# Nanobody substitutions against an acidic SAP domain-containing protein

A surface that mixes acidic side chains, nonpolar patches and exposed backbone poses a chemical problem: a binder must cover the nonpolar parts without leaving buried polar groups unpaired. The target here, a SAP domain-containing protein from Ammoniphilus oxalaticus, presented such a surface to a 119-residue nanobody. All structures and binding changes were predicted computationally for each variant, not measured.

Target sequence: MVEVKVKNFPVRYLDNRYLAGDEFVMNKEHVNDSLVEIIGEVETDISKMTVAELKEFAATKGIDLTGVDKKDEILTVIQSHIEPDEQEQ

Starting nanobody: QVQLVESGGGLVQAGGSLRLSCAASGSISNILEEGWYRQAPGKQRELVATIYFPGTTKYADSVKGRFTISRDNAKNTVYLQMNSLKPEDTAVYYCRHLILLGGGQPFYWGQGTQVTVSS

In silico complex, binder last:
């Protein structure tokens, strides 16, 4: 995973829209040098966390992981763009 | 909309102390990384300190032992305690957050707060 900066044109990545000058994290394999510039390595990469670390992270954020034990499943729940506490029924 | 607001800057004599605060707007709870950067006139912006989940810290060599980054989870606020300040610490200090938003991980910058250390 790398830190990138948007060059001249807006970029859409994983359901987020980034404007020129915006900085975000993306997979190195997805980098298009015409659209973004690599500006660094990522110090925090949620995909590299252990299951124990992910469970601790979720607990500090109030994210419910009941019945979810596999790393990929935990990551999917955490990477939701809407937290349970911020969503009304 | 994520907005970061720095506070606590100002004018201080060499050897003095300041505490910078960076508050994130609203109910943002998905912060992965928080950091302080600084930029002096005519220089490139440089890393000062970062704090990563679960509480790992990293400091620039020039500030080790003098500056401390910390976090208040209840207030969603990150602090930079600056002790033994030197004139060379004079700069605009910026906070930066890496957050988890949908499937993306955008970085957000604050507007900056001036720190001036007089000799």
């Amino acid at each position: 995973m790398v830190e990138v900066k948007v060059k001249n044109f807006p970029v859409r990545y994983l359901d987020n829209r980034y404007l020129a000058g915006d900085e975000f994290v993306m997979n190195k394999e997805h980098v298009n040098d015409s659209l973004v510039e690599i500006i660094g390595e990522v110090e925090t990469d949620i995909s590299k966390m252990t299951v124990a670390e992910l469970k601790e992270f979720a607990a500090t954020k109030g994210i419910d992981l009941t019945g979810v034990d596999k790393k990929d499943e935990i990551l999917t729940v955490i990477q939701s763009h809407i937290e349970p506490d911020e969503q009304e029924q | 909309q994520v907005q970061l607001v720095e506070s606590g800057g100002g004018l201080v004599q060499a050897g003095g102390s300041l505490r910078l605060s960076c508050a994130a707007s609203g109910s943002i709870s998905n912060i992965l990384e928080e950091g302080w950067y600084r930029q002096a006139p005519g220089k490139q912006r440089e890393l000062v300190a970062t704090i990563y989940f679960p509480g790992t810290t990293k400091y620039a060599d020039s500030v080790k032992g003098r500056f401390t980054i910390s976090r208040d989870n209840a207030k969603n606020t990150v602090y930079l305690q600056m002790n033994s300040l030197k004139p060379e610490d004079t700069a605009v200090y910026y906070c930066r957050h890496l957050i988890l938003l949908g499937g993306g991980q955008p970085f957000y910058w604050g507007q900056g707060t001036q720190v001036t250390v007089s000799s």

Residues are numbered sequentially along each chain, not by an antibody scheme. In the starting model, the binder's CDR1 and CDR2 loops lay against the target's helical region and the loop around E43 and T44, while CDR3 reached the target strand at E23 to V25. Each design was compared with the parent sequence, meaning the best one up to that point.

## Q105F

Q105F in CDR3 lowered predicted affinity. Binder Q105 had rested against target V25 and formed a backbone hydrogen bond with it. Phenylalanine can make the same backbone bond, so its rigid ring may have been the obstacle, but the complex could not be modelled reliably. The starting sequence remained the parent.

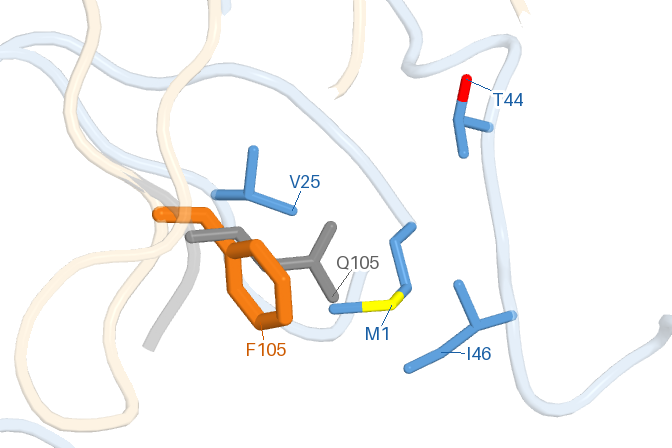
Q105F near target M1, V25, T44 and I46, with the old side chain gray, the new one orange and target residues blue. In every panel, a dashed line is a polar contact in that particular model; some don't hold up in repeat predictions, and the text doesn't count them.

## N30Q

With N30Q in CDR1, the modelled interaction got stronger. Binder N30 had no consistent partner, whereas Q30 hydrogen-bonded to the backbone of target H81, probably because the extra methylene extended the amide's reach. Binder E33 also gained packing against target T44 and hydrogen bonds to the backbone of E43 and T44. This design became the parent sequence.

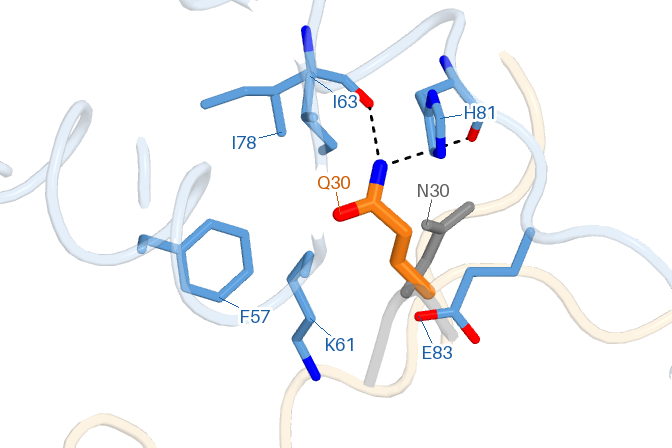
N30Q among target F57, K61, I63, I78, H81 and E83.

## Y52W + L98R + L101R

Y52W in CDR2, combined with L98R and L101R in CDR3, was predicted to improve binding. Binder Y52 had touched and hydrogen-bonded to target E43; the larger W52 instead covered T44, D45, I46 and M49. At binder position 98, leucine's contact with target V25 gave way to arginine hydrogen bonds with the side chain and backbone of T44. R101 kept the backbone hydrogen bond to target N16, while binder E33 lost its newly gained contacts.

Broader nonpolar coverage and added positive charge could both suit this acidic target, but no single substitution could be credited. All three were carried forward.

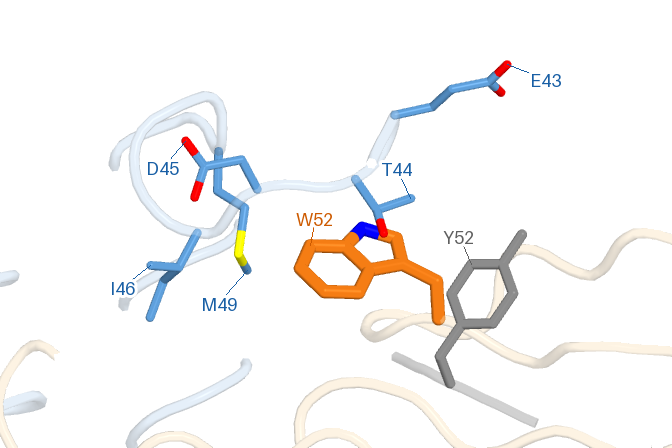
Y52W beside target E43, T44, D45, I46 and M49.

## I28T

I28T in CDR1 left predicted affinity essentially unchanged. Neither isoleucine nor threonine made a lasting target contact, which probably explains why polarity mattered little here. The parent sequence kept I28.

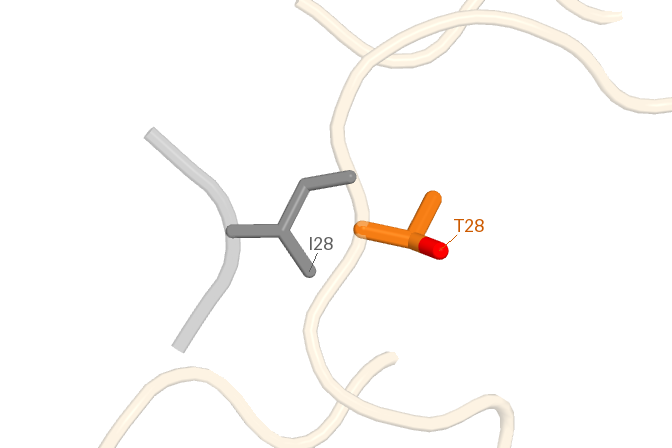
I28T, with no target residue close enough to be drawn.

## F107L

The modelled interaction held steady with F107L in CDR3. Binder F107 had lain against target E3, E23, F24 and V25. Leucine lost the V25 contact but preserved the others and the backbone hydrogen bond with E23, suggesting that an aromatic ring was not required. With no predicted gain, F107 stayed.

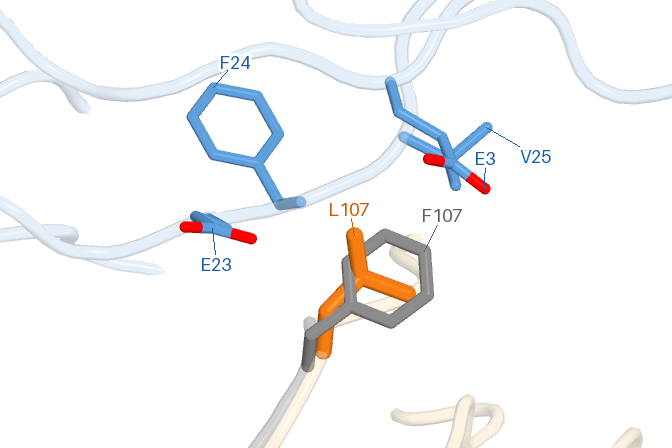
F107L against target E3, E23, F24 and V25.

## W52N

W52N in CDR2 brought a large predicted loss. The binder's indole had spanned target T44, D45, I46 and M49, and the variant had no dependable bound arrangement. A small polar amide probably could not replace an aromatic surface beside the isoleucine and methionine. W52 was retained.

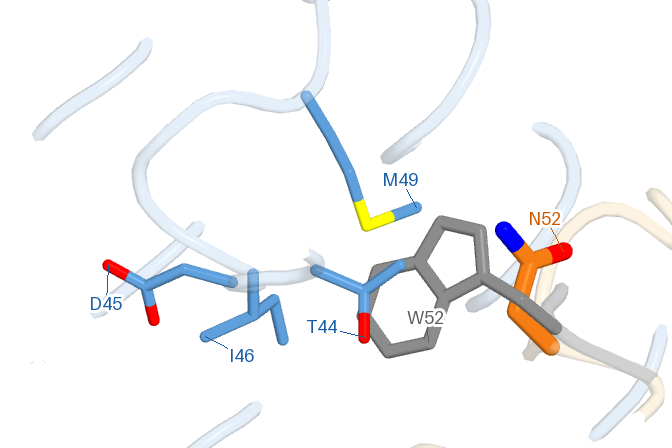
W52N laid onto the earlier design's pose, with target T44, D45, I46 and M49.

## S27I

S27I in CDR1 made no appreciable difference to predicted binding. Binder S27 had grazed target P84, and isoleucine only brushed D85. At this edge of the interface, the added nonpolar surface apparently had little to cover. The substitution was not adopted.

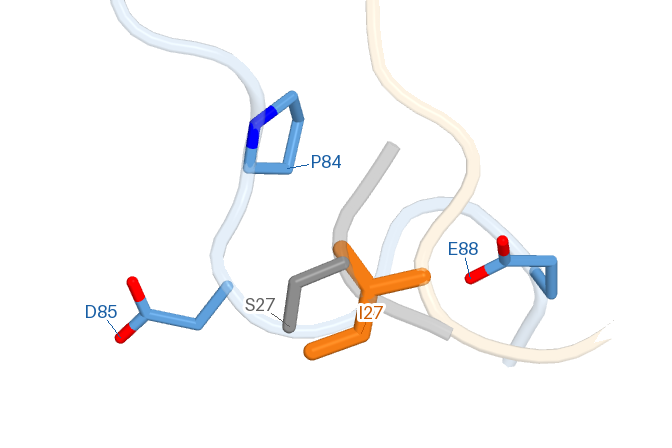
S27I near target P84, D85 and E88.

## F53L + R101Y + F107G

Predicted affinity was much lower with F53L in CDR2 plus R101Y and F107G in CDR3. In the parent, binder F53 had contacted target M49, E56, F57 and T60, R101 had made a backbone hydrogen bond to N16, and F107 had covered the strand around F24.

The design shrank two nonpolar side chains and removed a positive charge. Any of these changes could have contributed, and the placement of the binder was too uncertain to separate them. None was kept.

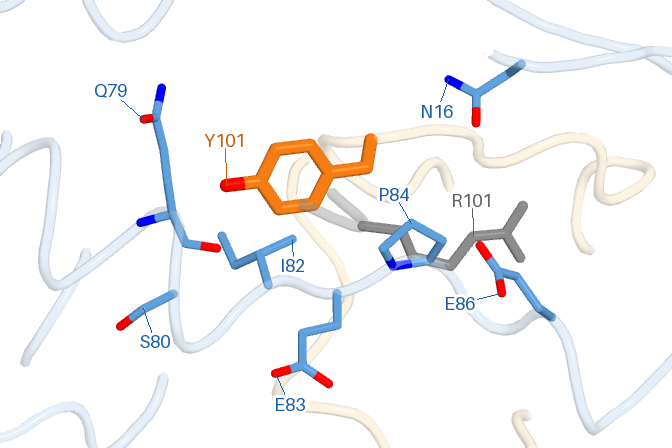
R101Y near target N16, Q79, S80, I82, E83, P84 and E86.

## F53P

F53P in CDR2 was predicted to impair binding severely. Proline kept none of the phenylalanine's contacts with target M49, E56, F57 and T60, and the binder shifted. Binder L32 lost target F57, E33 lost its hydrogen bond to T44, and W52 exchanged D45 for E43. Both the missing aromatic ring and proline's backbone constraint could have unsettled this region. F53 remained in place.

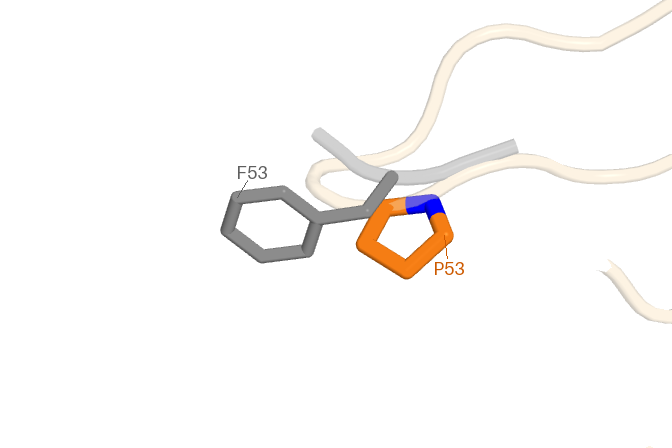
F53P with the old binder laid onto the new pose and no target residue close enough to be drawn.

## R98S

The modelled interaction became far weaker with R98S in CDR3. Binder R98 had hydrogen-bonded to both the side chain and backbone of target T44. Serine is polar too, but it is uncharged and was probably too short to reach, although no reliable structure emerged to confirm this. The parent sequence was unchanged.

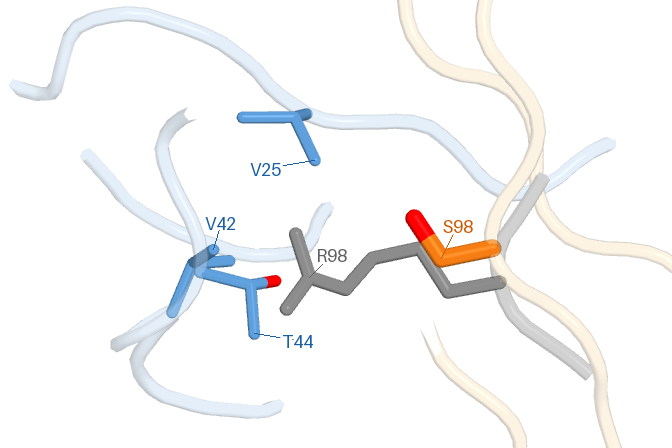
R98S near target V25, V42 and T44.

## L100F

L100F in CDR3 gave a predicted loss. Phenylalanine kept the leucine's contacts with target I78 and Q79 and added I46 and I82, while binder Q30 also came to touch I82. These contacts did not explain the result, and a wider footprint evidently did not guarantee a better fit. L100 was retained.

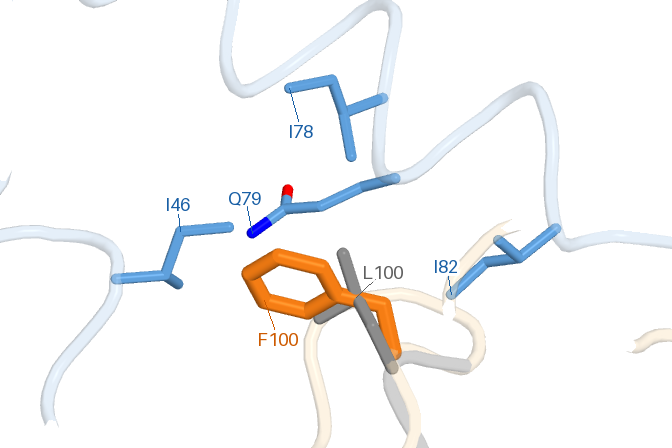
L100F among target I46, I78, Q79 and I82.

## Q30S + R98F + F107L

Combining Q30S in CDR1 with R98F and F107L in CDR3 sharply lowered predicted affinity. In the current parent, binder Q30 had rested against target F57 and I63, R98 had hydrogen-bonded to T44, and F107 had lain along E23 to V25. The variant could not be placed with confidence.

F107L alone had been neutral, so the other substitutions, or the combination, were the likelier cause. Phenylalanine could not supply arginine's side-chain hydrogen bonds, but its effect was not isolated from that of shortening Q30. All three were discarded.

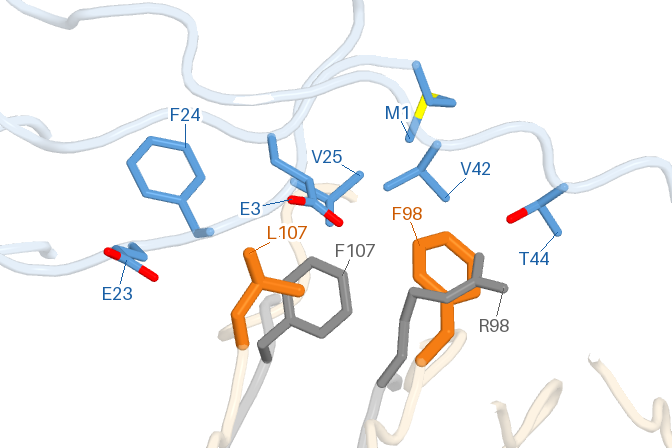
F107L and R98F with target M1, E3, E23, F24, V25, V42 and T44.

## G102A

G102A in CDR3 produced a steep predicted loss. The backbone hydrogen bond between binder G102 and target Q79 disappeared, and the backbones of A102 and G103 bonded to target N16 instead. Binder L100 left target I78 and Q79 for I82, and W52 lost I46. The rearrangement suggested that the loop needed a conformation, or a close approach, that only glycine allowed. G102 stayed.

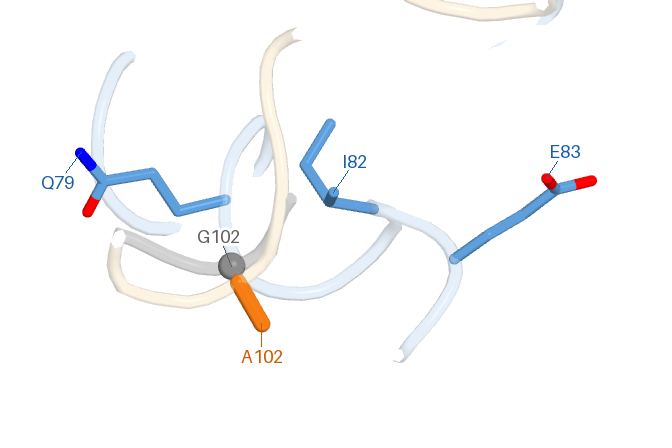
G102A near target Q79, I82 and E83.

## E33D

Predicted affinity was lower with E33D in CDR1. Aspartate kept the hydrogen bond to target T44, and binder F53 gained a contact with target E53, so the contacts offered no clear explanation. The shorter side chain may have held its carboxylate in a less favorable geometry. The parent sequence kept E33.

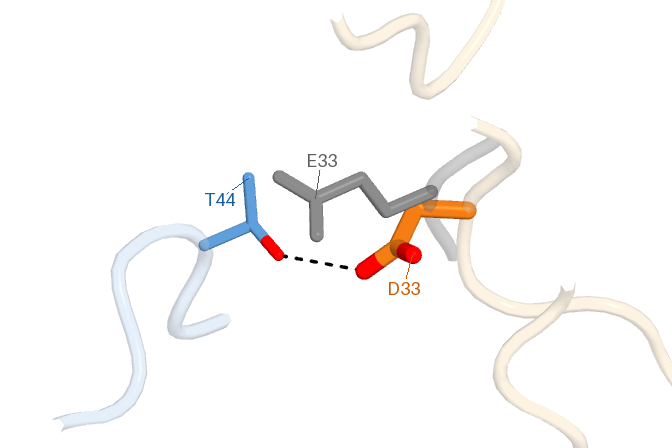
E33D beside target T44.

## E33L

E33L, at the same CDR1 position, greatly weakened the modelled interaction. Leucine's side chain could not accept the hydrogen bond from target T44, and the binding mode became uncertain. Together with E33D, this suggested that the position needed an acceptor, preferably at glutamate's length. The substitution was dropped.

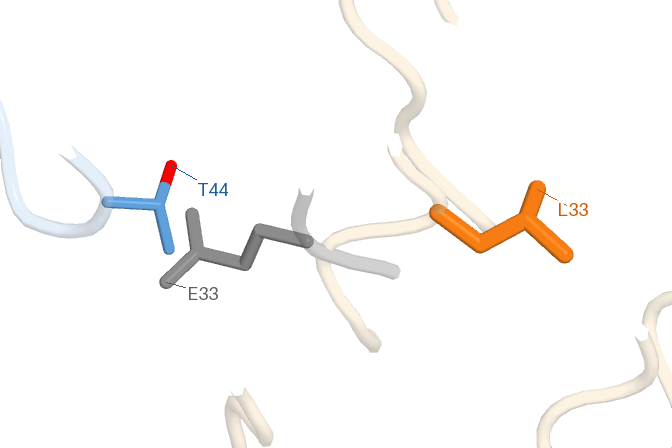
E33L beside target T44.

## G104F

G104F in CDR3 was predicted to impair binding substantially. Binder G104 had only skimmed target L14, N16 and Y18. A phenyl ring might have crowded these residues or restricted the glycine-rich loop, but the model was too uncertain to distinguish the two. G104 was kept.

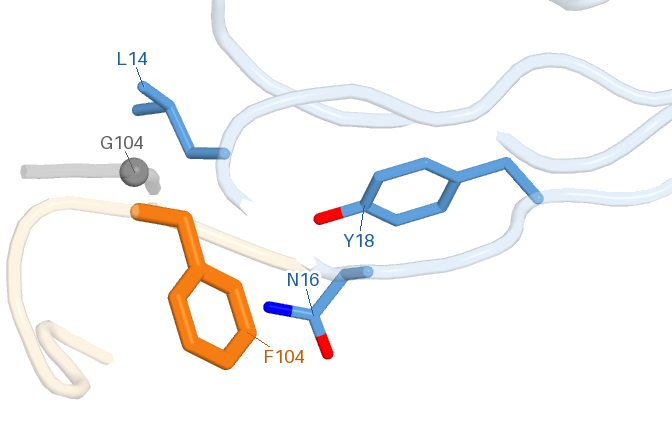
G104F near target L14, N16 and Y18.

## I31P

I31P in CDR1 gave a predicted gain. Binder I31 had by then only marginal contact with target F57 and K61, and proline merely grazed F57. The contacts did not account for the gain, though proline may have stiffened the loop in a suitable shape. This design became the parent sequence.

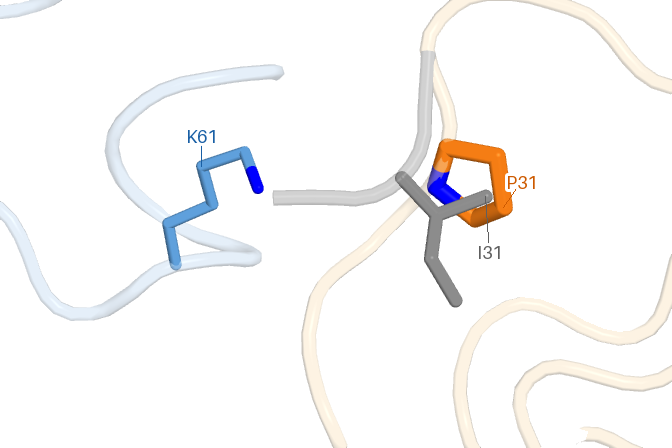
I31P near target K61.

## E34K

Predicted affinity was higher with E34K in CDR1. Neither glutamate nor lysine touched the target consistently, so the effect was probably indirect. Reversing the charge may have eased long-range repulsion from the acidic target or altered interactions within the binder. The substitution was carried forward.

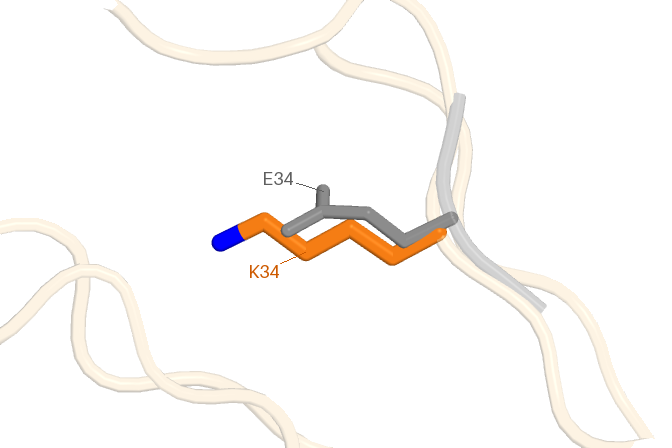
E34K, with no target residue close enough to be drawn.

## The resulting sequence

The best design carried N30Q + I31P + E34K + Y52W + L98R + L101R. Its predicted affinity was much higher than that of the starting nanobody, and its interface was modelled with confidence.

Final nanobody: QVQLVESGGGLVQAGGSLRLSCAASGSISQPLEKGWYRQAPGKQRELVATIWFPGTTKYADSVKGRFTISRDNAKNTVYLQMNSLKPEDTAVYYCRHRILRGGGQPFYWGQGTQVTVSS

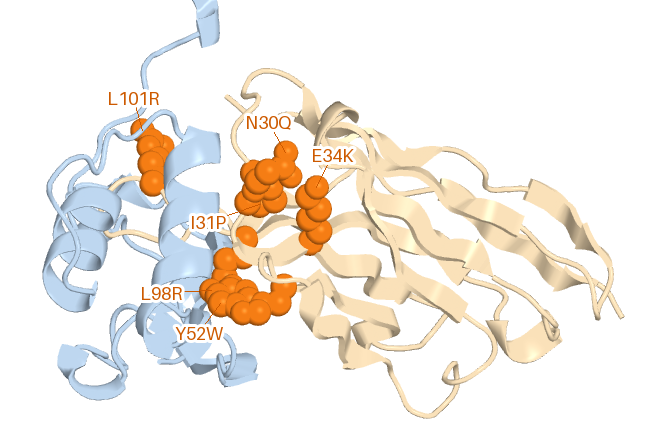
The whole final complex, with the target pale blue, the binder pale orange and the side chains that differ from the start shown as orange spheres.

## What the predictions favored

On the target's helical region, the predictions favored large aromatic side chains, with binder W52 over target T44 to M49 and F53 against M49, E56, F57 and T60. Binder L32 and L100 added aliphatic packing around target I46, F57 and I78. Target T44 was best served by long polar partners, binder E33 and R98.

Along the target strand, binder Q105 and F107 made backbone hydrogen bonds with V25 and E23, and leucine was an adequate alternative at 107. Binder R96 formed a salt bridge with target E3, and R101 hydrogen-bonded to N16, although neither was tested alone. In CDR1, the models preferred glutamine at 30, proline at 31 and lysine at 34, while the substitutions at 27 and 28 mattered little.

The predictions disfavored a small polar residue at binder position 52, proline at 53, shorter or nonpolar replacements for E33 and R98, and phenylalanine at 100 or 105. They also favored leaving G102 and G104 as glycines, since even an added methyl group at 102 caused a large predicted loss.